A helical minibinder against a winged helix-turn-helix domain

The target was a winged helix-turn-helix domain-containing protein from Bacteroidales, possibly one domain of a longer chain. Proteins with this fold often bind DNA.

Target sequence: MKALTIAENAGRIWRVLEETYTITSTQMMKRLELDDVAMFAAIGWLAREKKIFCCENRGECYISNKRPLDFFSFG

The binder was a helical minibinder of 85 residues.

Starting design: SSKSKAEEIAELIKKAAEKGSKSAMMEQFAEIFAEVSDEEILEFYDELIKFLEKARKEVKSPEQKRYIQIAIMAIKLIMEEIRAQ

Predicted starting complex, target first:
């Protein structure tokens, strides 16, 4: 019906991260059907609340609910 | 030189846009919002937008301008949500 607020989209992103732990921004936008502006705004909102970490690697932005060091300790 | 924090951040965003990397833009964008205090946040965002508009004029390709425009529009939406609280 109407476009979701930034806070609503931030909540949608957070719920995906509870499931995946880590996901690329491209995969997140595809899953949630977010355009660039909505995605950037929601990510900024979550980062302001200090709930997420973003790390660019080889042309992809990885979004995670874990600190970067924890992100790489899967071995 | 005594560049403001907003000007420094706008330059980082400009550099990411010049690389043509939306992913690098998103990383820089997230870092901005993780570090800014609540008390002067809207004034900081207003200043940041001014420097981003300048950066948008300085970059050469429409794609680079579009990347910076995405950042500007996202910041404006965040400001509107903060003001609504």
């Amino acid at each position: 019906m109407k476009a979701l607020t930034i806070a609503e989209n931030a909540g949608r992103i957070w719920r995906v991260l509870e499931e995946t732990y880590t996901i690329t921004s491209t995969q997140m936008m595809k899953r949630l059907e977010l355009d660039d502006v909505a995605m950037f705004a929601a990510i900024g909102w979550l980062a302001r609340e200090k709930k997420i970490f973003c790390c660019e690697n080889r042309g992809e932005c990885y979004i995670s609910n874990k600190r970067p060091l924890d992100f790489f300790s899967f071995g | 030189s005594s560049k403001s924090k907003a000007e420094e951040i706008a330059e980082l965003i400009k550099k990411a846009a010049e690389k043509g990397s939306k992913s690098a833009m998103m990383e820089q964008f997230a870092e901005i919002f993780a570090e800014v205090s609540d008390e002067e946040i809207l004034e900081f965002y207003d200043e940041l937008i001014k420097f981003l508009e300048k950066a948008r004029k300085e970059v050469k390709s429409p794609e680079q301008k579009r990347y910076i425009q995405i950042a500007i529009m996202a910041i404006k939406l965040i400001m509107e949500e903060i003001r609504a609280q």

The site on the target was mostly helical, with nonpolar residues such as Ile6, Val37, Phe40, Ala41 and Trp45 beside the charged Asp36 and Arg48. Next to them ran strand residues Cys54, Cys55, Glu56, Glu60 and Cys61. The binder met this surface mainly with its second and fourth helices. Everything below, structures and outcomes alike, was computed; nothing was measured in a laboratory, so whether any of these designs binds is unknown. Each step tried swaps on the baseline, the best design so far.

The first step made two swaps in the binder, Met25 to Lys and Ile82 to Met. The pair ranked far lower, and the baseline stayed. Met25, in helix 2, had rested on target Phe40, while Ile82, in helix 4, had covered target Trp45 and Arg48. With both changed, the model no longer placed the binder reliably. A charged Lys probably suited aromatic Phe40 less well than Met did, though the step could not separate the two swaps.

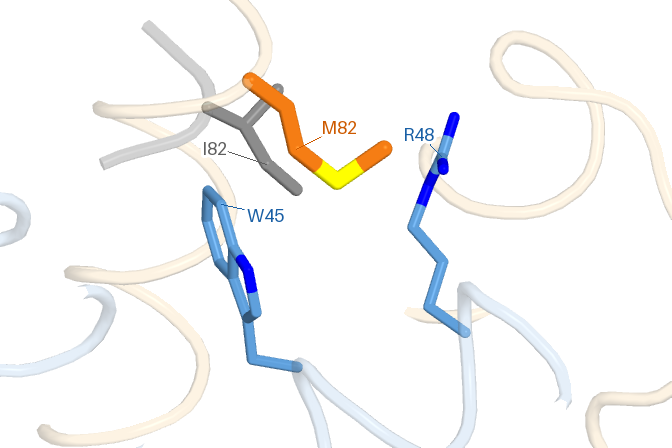
Ile82 to Met in the binder, with the old side chain gray, the new one orange, and target Trp45 and Arg48 blue. Dashes in these pictures mark polar contacts in a single prediction; the text follows the consensus of the predictions, so the two can differ.

Next came Ser21 to Ala with Met73 to Leu. The calculation strongly disfavored them, and the baseline was kept. Ser21, in a loop, had made only slight contact with target Glu56; Met73, in helix 4, had sat against target Val37. Both replacements were modest, yet the predicted placement became unreliable. The contacts do not explain so large a loss.

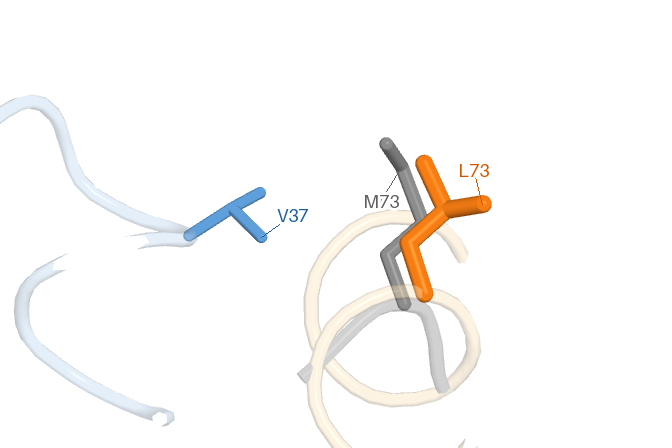
Met73 to Leu, laid onto the earlier design's pose, near target Val37.

The following step paired Ser23 to Ile with Ile82 to Trp. It ranked about level with the baseline, which did not change. The Ser23 side chain had hydrogen-bonded to the backbone of target Gly59 and Cys61. Ile23 could not do so, but it touched Glu56, Gly59, Glu60 and Cys61, and Trp82 kept the contacts with Trp45 and Arg48. Added nonpolar contact may have offset the lost hydrogen bonds.

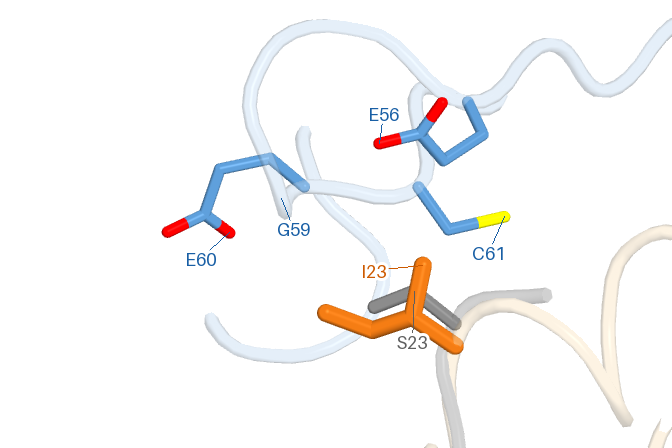
Ser23 to Ile beside target Glu56, Gly59, Glu60 and Cys61.

Met26 to Thr and Gln85 to Met were then tried together. A large predicted loss followed, leaving the baseline in place. Met26, in helix 2, had reached target Ser25, Met39, Phe40, Ile43 and Cys61, and Gln85, near the chain's end, had lain on Trp45. No dependable pose remained. Thr is shorter and more polar than Met, so it probably filled this largely nonpolar area less well, but Gln85 to Met may have contributed.

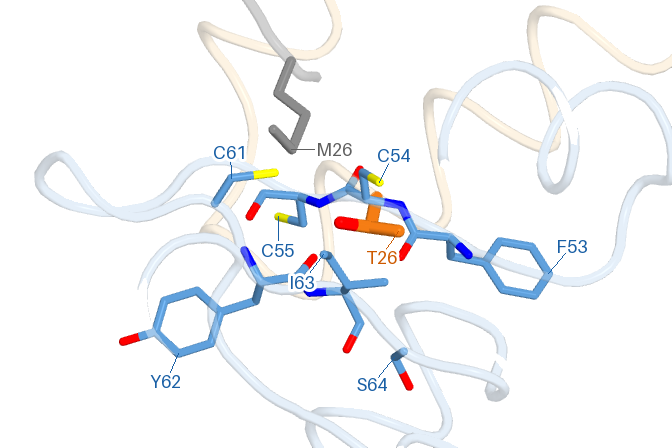
Met26 to Thr, laid onto the earlier design's pose, near target residues including Phe53, Cys54, Cys55 and Cys61.

Two alanines changed in the next step: Ala34 to Asn in helix 2 and Ala71 to Val in helix 4. The pair ranked higher and became the new baseline. Asn34 made only slight contact with target Lys50, much as Ala34 had. Val71 gained a contact with Phe40 where Ala71 had none that lasted. The larger nonpolar side chain may have helped, although the swaps were not tested apart.

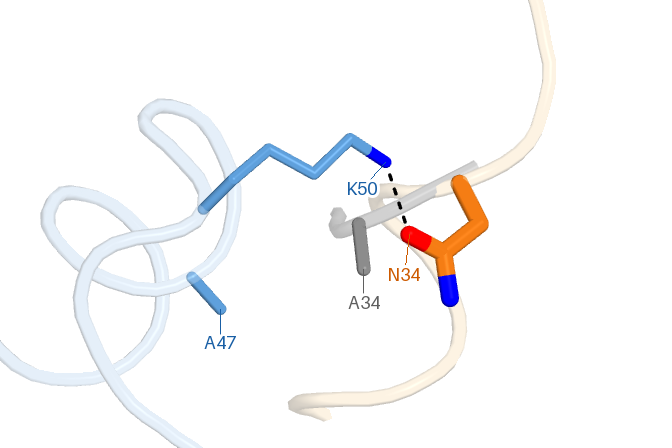
Ala34 to Asn near target Ala47 and Lys50.

On that baseline, Glu27 to Ile was combined with Phe33 to Pro, both in helix 2. The result was roughly even, so neither swap was carried forward. Glu27 had touched target Cys55 and Glu56 and hydrogen-bonded to the Glu56 backbone; Ile27 gave up that bond but added contact with Cys61. Pro33 lost most of what Phe33 had held on Gly44, Ala47 and Arg48. A gain at one position may have balanced a loss at the other, but the step cannot show it.

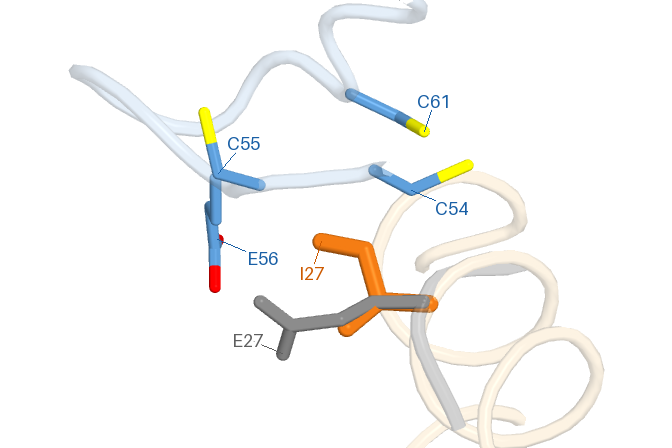
Glu27 to Ile beside target Cys54, Cys55, Glu56 and Cys61.

Glu27 to Asp and Ile70 to Tyr came next. They ranked far lower, and the baseline stood. Asp27 kept the negative charge of Glu27 on a shorter side chain, near target Glu56. Ile70, in helix 4, had covered Asp36, Val37 and Phe40, and Tyr70 was bulkier and more polar. The model gave no trustworthy placement, so the contacts cannot say which swap mattered more.

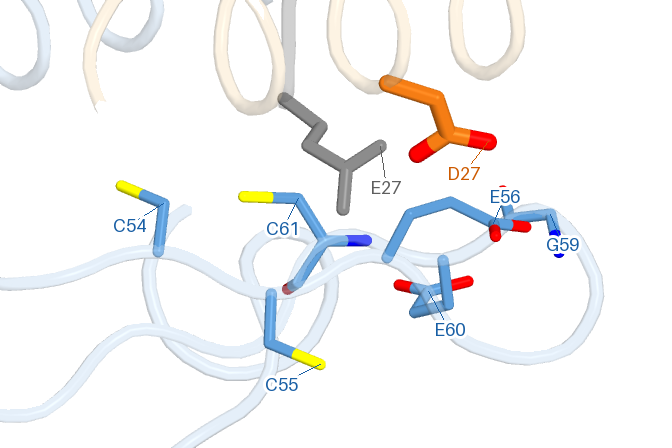
Glu27 to Asp near target Cys54, Cys55, Glu56, Gly59, Glu60 and Cys61.

Another step enlarged two alanines, Ala30 to Leu and Ala74 to Val. Predicted affinity decreased, and the baseline was retained. Leu30 still met target Cys54 and added Phe53, while Val74 kept Phe40 and Ala41. Elsewhere, however, Lys22 lost its salt bridge with Asp36 and its contact with Phe40. The extra bulk may have cost more at Lys22 than it gained locally.

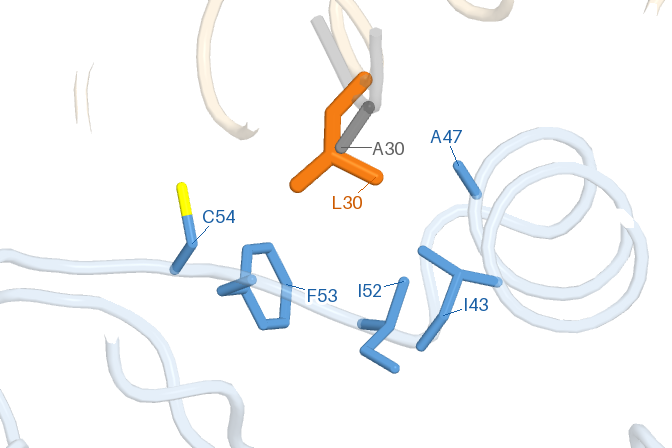
Ala30 to Leu near target Ile43, Ala47, Ile52, Phe53 and Cys54.

Phe33 to Asp was then joined with Ala74 to Met. The calculation disfavored the pair by a wide margin, and the baseline remained. Phe33 had lain on target Gly44, Ala47 and Arg48, and Ala74 on Phe40 and Ala41. Asp33 might have been expected to suit positively charged Arg48, but the model found no convincing pose. Met74 was much larger than Ala and may have crowded the site.

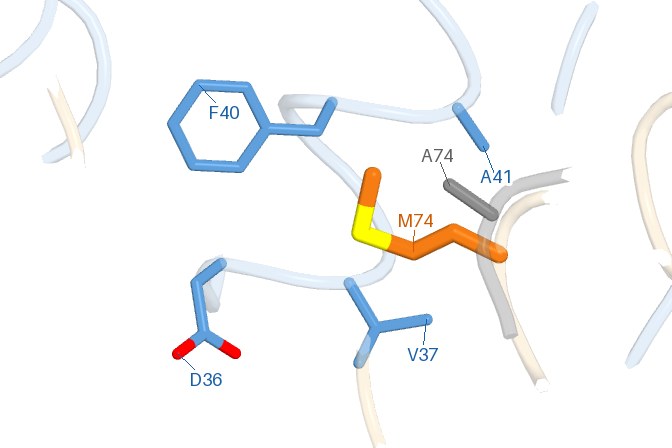
Ala74 to Met near target Asp36, Val37, Phe40 and Ala41.

Two helix 4 positions changed next, Ile70 to Arg and Leu77 to Gly. The predicted loss was large, and neither swap was kept. Ile70 had covered target Asp36, Val37 and Phe40; Leu77 had met Ile6 and Ala41. Arg70 placed a charge against Val37 and Phe40, and Gly77 had no side chain to cover its neighbors. Either could plausibly have contributed to the failure to find a firm pose.

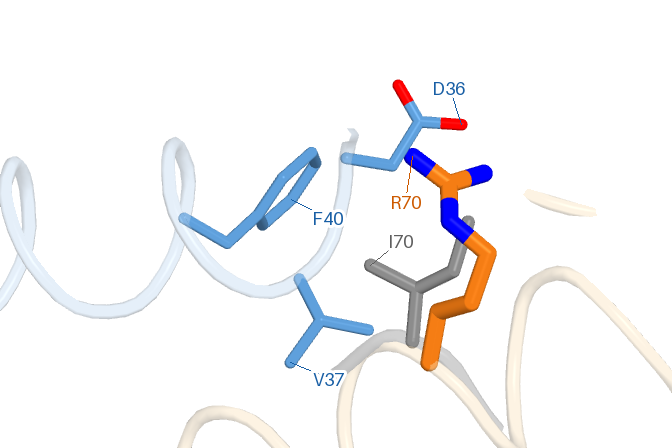
Ile70 to Arg, laid onto the earlier design's pose, by target Asp36, Val37 and Phe40.

Met26 to Ile and Gln85 to Leu followed. The variant ranked far lower, so the baseline held. This time contacts could be read: Ile26 kept target Phe40 and Cys61 and added Cys54, but lost Ser25 and Ile43. Leu85 made only a light touch on Trp45. Glu27 also lost its contacts with Cys55 and Glu56. Ile is nonpolar like Met but shorter in reach, which may be part of the reason.

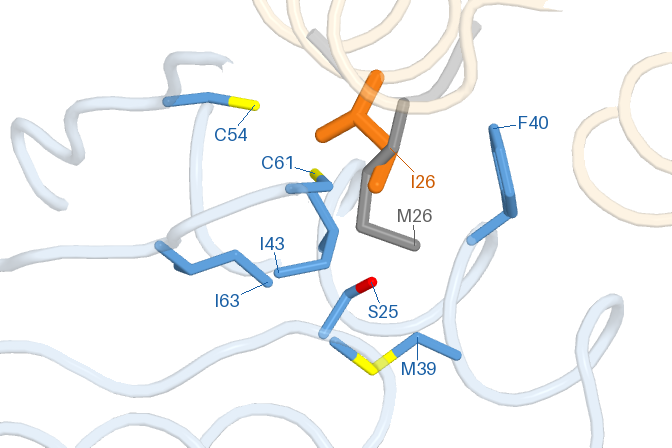
Met26 to Ile near target residues including Ser25, Met39, Phe40, Ile43, Cys54 and Cys61.

The next step tried Lys22 to Arg with Ile78 to Ser. It was strongly disfavored, and the baseline did not move. Lys22, in helix 2, had formed a salt bridge with target Asp36 and touched Phe40. Ile78, in helix 4, had met Ala41, Gly44 and Trp45. Arg22 kept the positive charge, whereas Ser78 was small and polar where Ile had given nonpolar cover. That makes Ser78 a plausible cause of the lost pose, not a proven one.

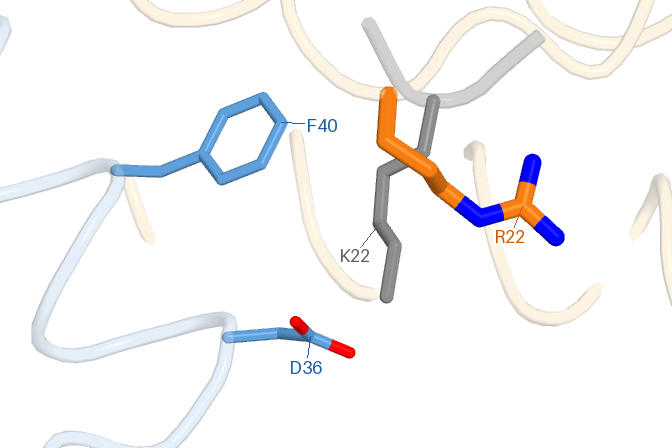
Lys22 to Arg, laid onto the earlier design's pose, near target Asp36 and Phe40.

Lys22 to Tyr was paired with Glu27 to Ile, which returned on the current baseline. Predicted affinity increased, and both swaps were carried forward. Tyr22 replaced the salt bridge to target Asp36 with a hydrogen bond, kept Phe40 and added Met29. Ile27 touched Cys54, Cys55, Glu56 and Cys61. Tyr offers both an aromatic ring and a polar group, which may suit a spot where Phe40 and Asp36 lie close together.

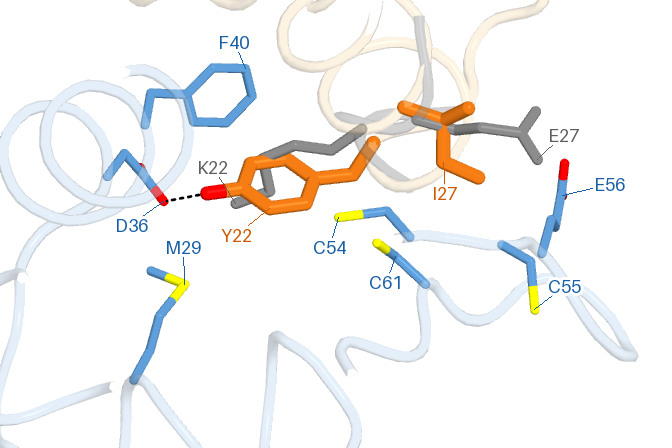
Lys22 to Tyr and Glu27 to Ile, with target Met29, Asp36, Phe40, Cys54, Cys55, Glu56 and Cys61.

Phe33 to Asn and Leu77 to Ile were introduced together. The pair ranked higher and set a new baseline. Asn33 held the same target neighbors as Phe33, Gly44 and Arg48. Ile77 kept Ala41 and also met Ile6, and Ile41 of the binder gained contact with Arg48. A polar, uncharged side chain may suit the surroundings of Arg48, but the share of each swap is unknown.

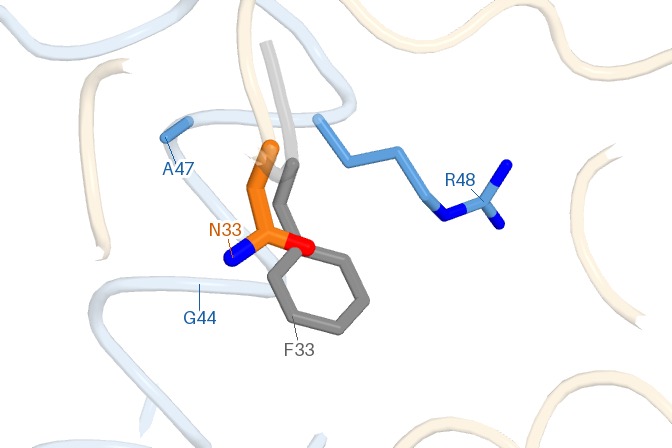
Phe33 to Asn near target Gly44, Ala47 and Arg48.

Met73 to Trp and Ile78 to Arg were then tried in helix 4. They brought a large predicted loss, and the baseline was unchanged. Trp73 failed to hold the contact with target Val37. Arg78 kept Trp45 but lost Ala41 and Gly44, and it sat close to Arg48. Repulsion between those like charges probably hurt.

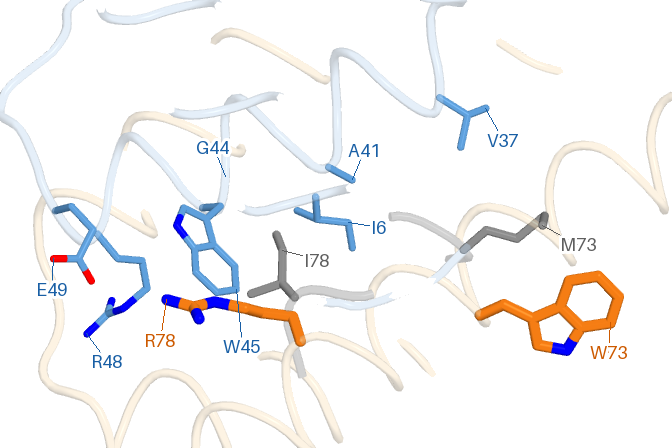
Met73 to Trp and Ile78 to Arg, near target residues including Val37, Ala41, Gly44, Trp45 and Arg48.

Phe29 to Ser and Gln85 to Asn made up another step. The variant ranked far lower, and the baseline stayed. Phe29, in helix 2, had lain on target Phe40 and Gly44, and Gln85 on Trp45. Small, polar Ser29 could not supply the same aromatic cover, a likely contributor to the unreliable placement.

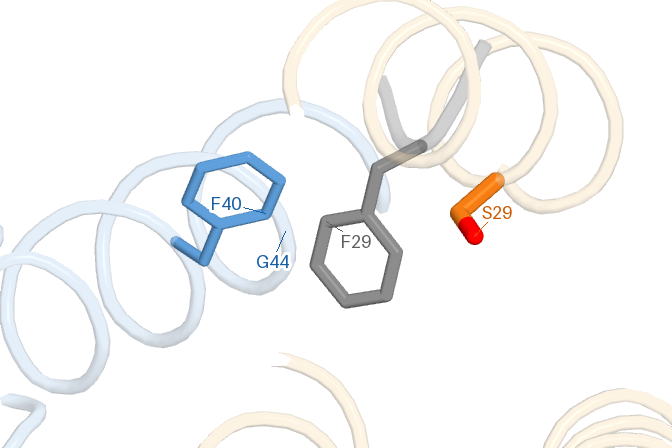
Phe29 to Ser, laid onto the earlier design's pose, by target Phe40 and Gly44.

The best design overall was therefore the baseline set by Phe33 to Asn and Leu77 to Ile, which also carried Lys22 to Tyr, Glu27 to Ile, Ala34 to Asn and Ala71 to Val. It ranked far higher than the starting design.

Final design: SSKSKAEEIAELIKKAAEKGSYSAMMIQFAEINNEVSDEEILEFYDELIKFLEKARKEVKSPEQKRYIQIVIMAIKIIMEEIRAQ

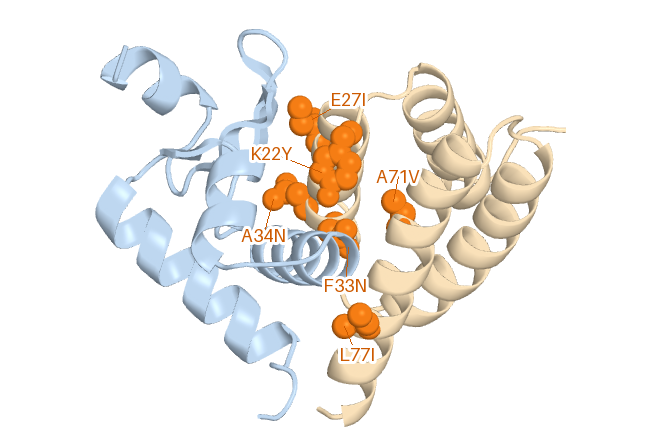
The whole final complex, with the target pale blue, the binder pale orange, and side chains that differ from the start as orange spheres.

What the predictions favor for this target is a nonpolar core on two binder helices, with polar groups placed around it. Phe40 is the center: Tyr22, Met25, Met26, Phe29, Ile70, Val71 and Ala74 all meet it in the final model. Positions 26, 29, 70 and 78 appear to need sizable nonpolar side chains, since every polar or charged replacement there fell in a step that ranked far lower. Shape may matter too, because Met26 to Ile also failed, though alongside a change at Gln85. Position 77 accepted Ile in a favored pair, while Gly was part of a poor one. Position 74 is best left as Ala, as both larger choices came in disfavored pairs.

Toward the edges, Tyr22 can pair with Asp36 while covering Phe40, and Asn33 can sit by Arg48. Ile27 was part of one even result and one gain, so it seems at least tolerated beside Cys55 and Cys61; Asp there was part of a large loss. Position 23 seems to allow either a hydrogen-bonding Ser or a nonpolar Ile. What to avoid is charge against Phe40, positive charge near Arg48, and small polar residues in the core. Met73 and Gln85 are best kept for now, since every change there came in a losing pair, but no swap was tested alone, and these lessons remain predictions.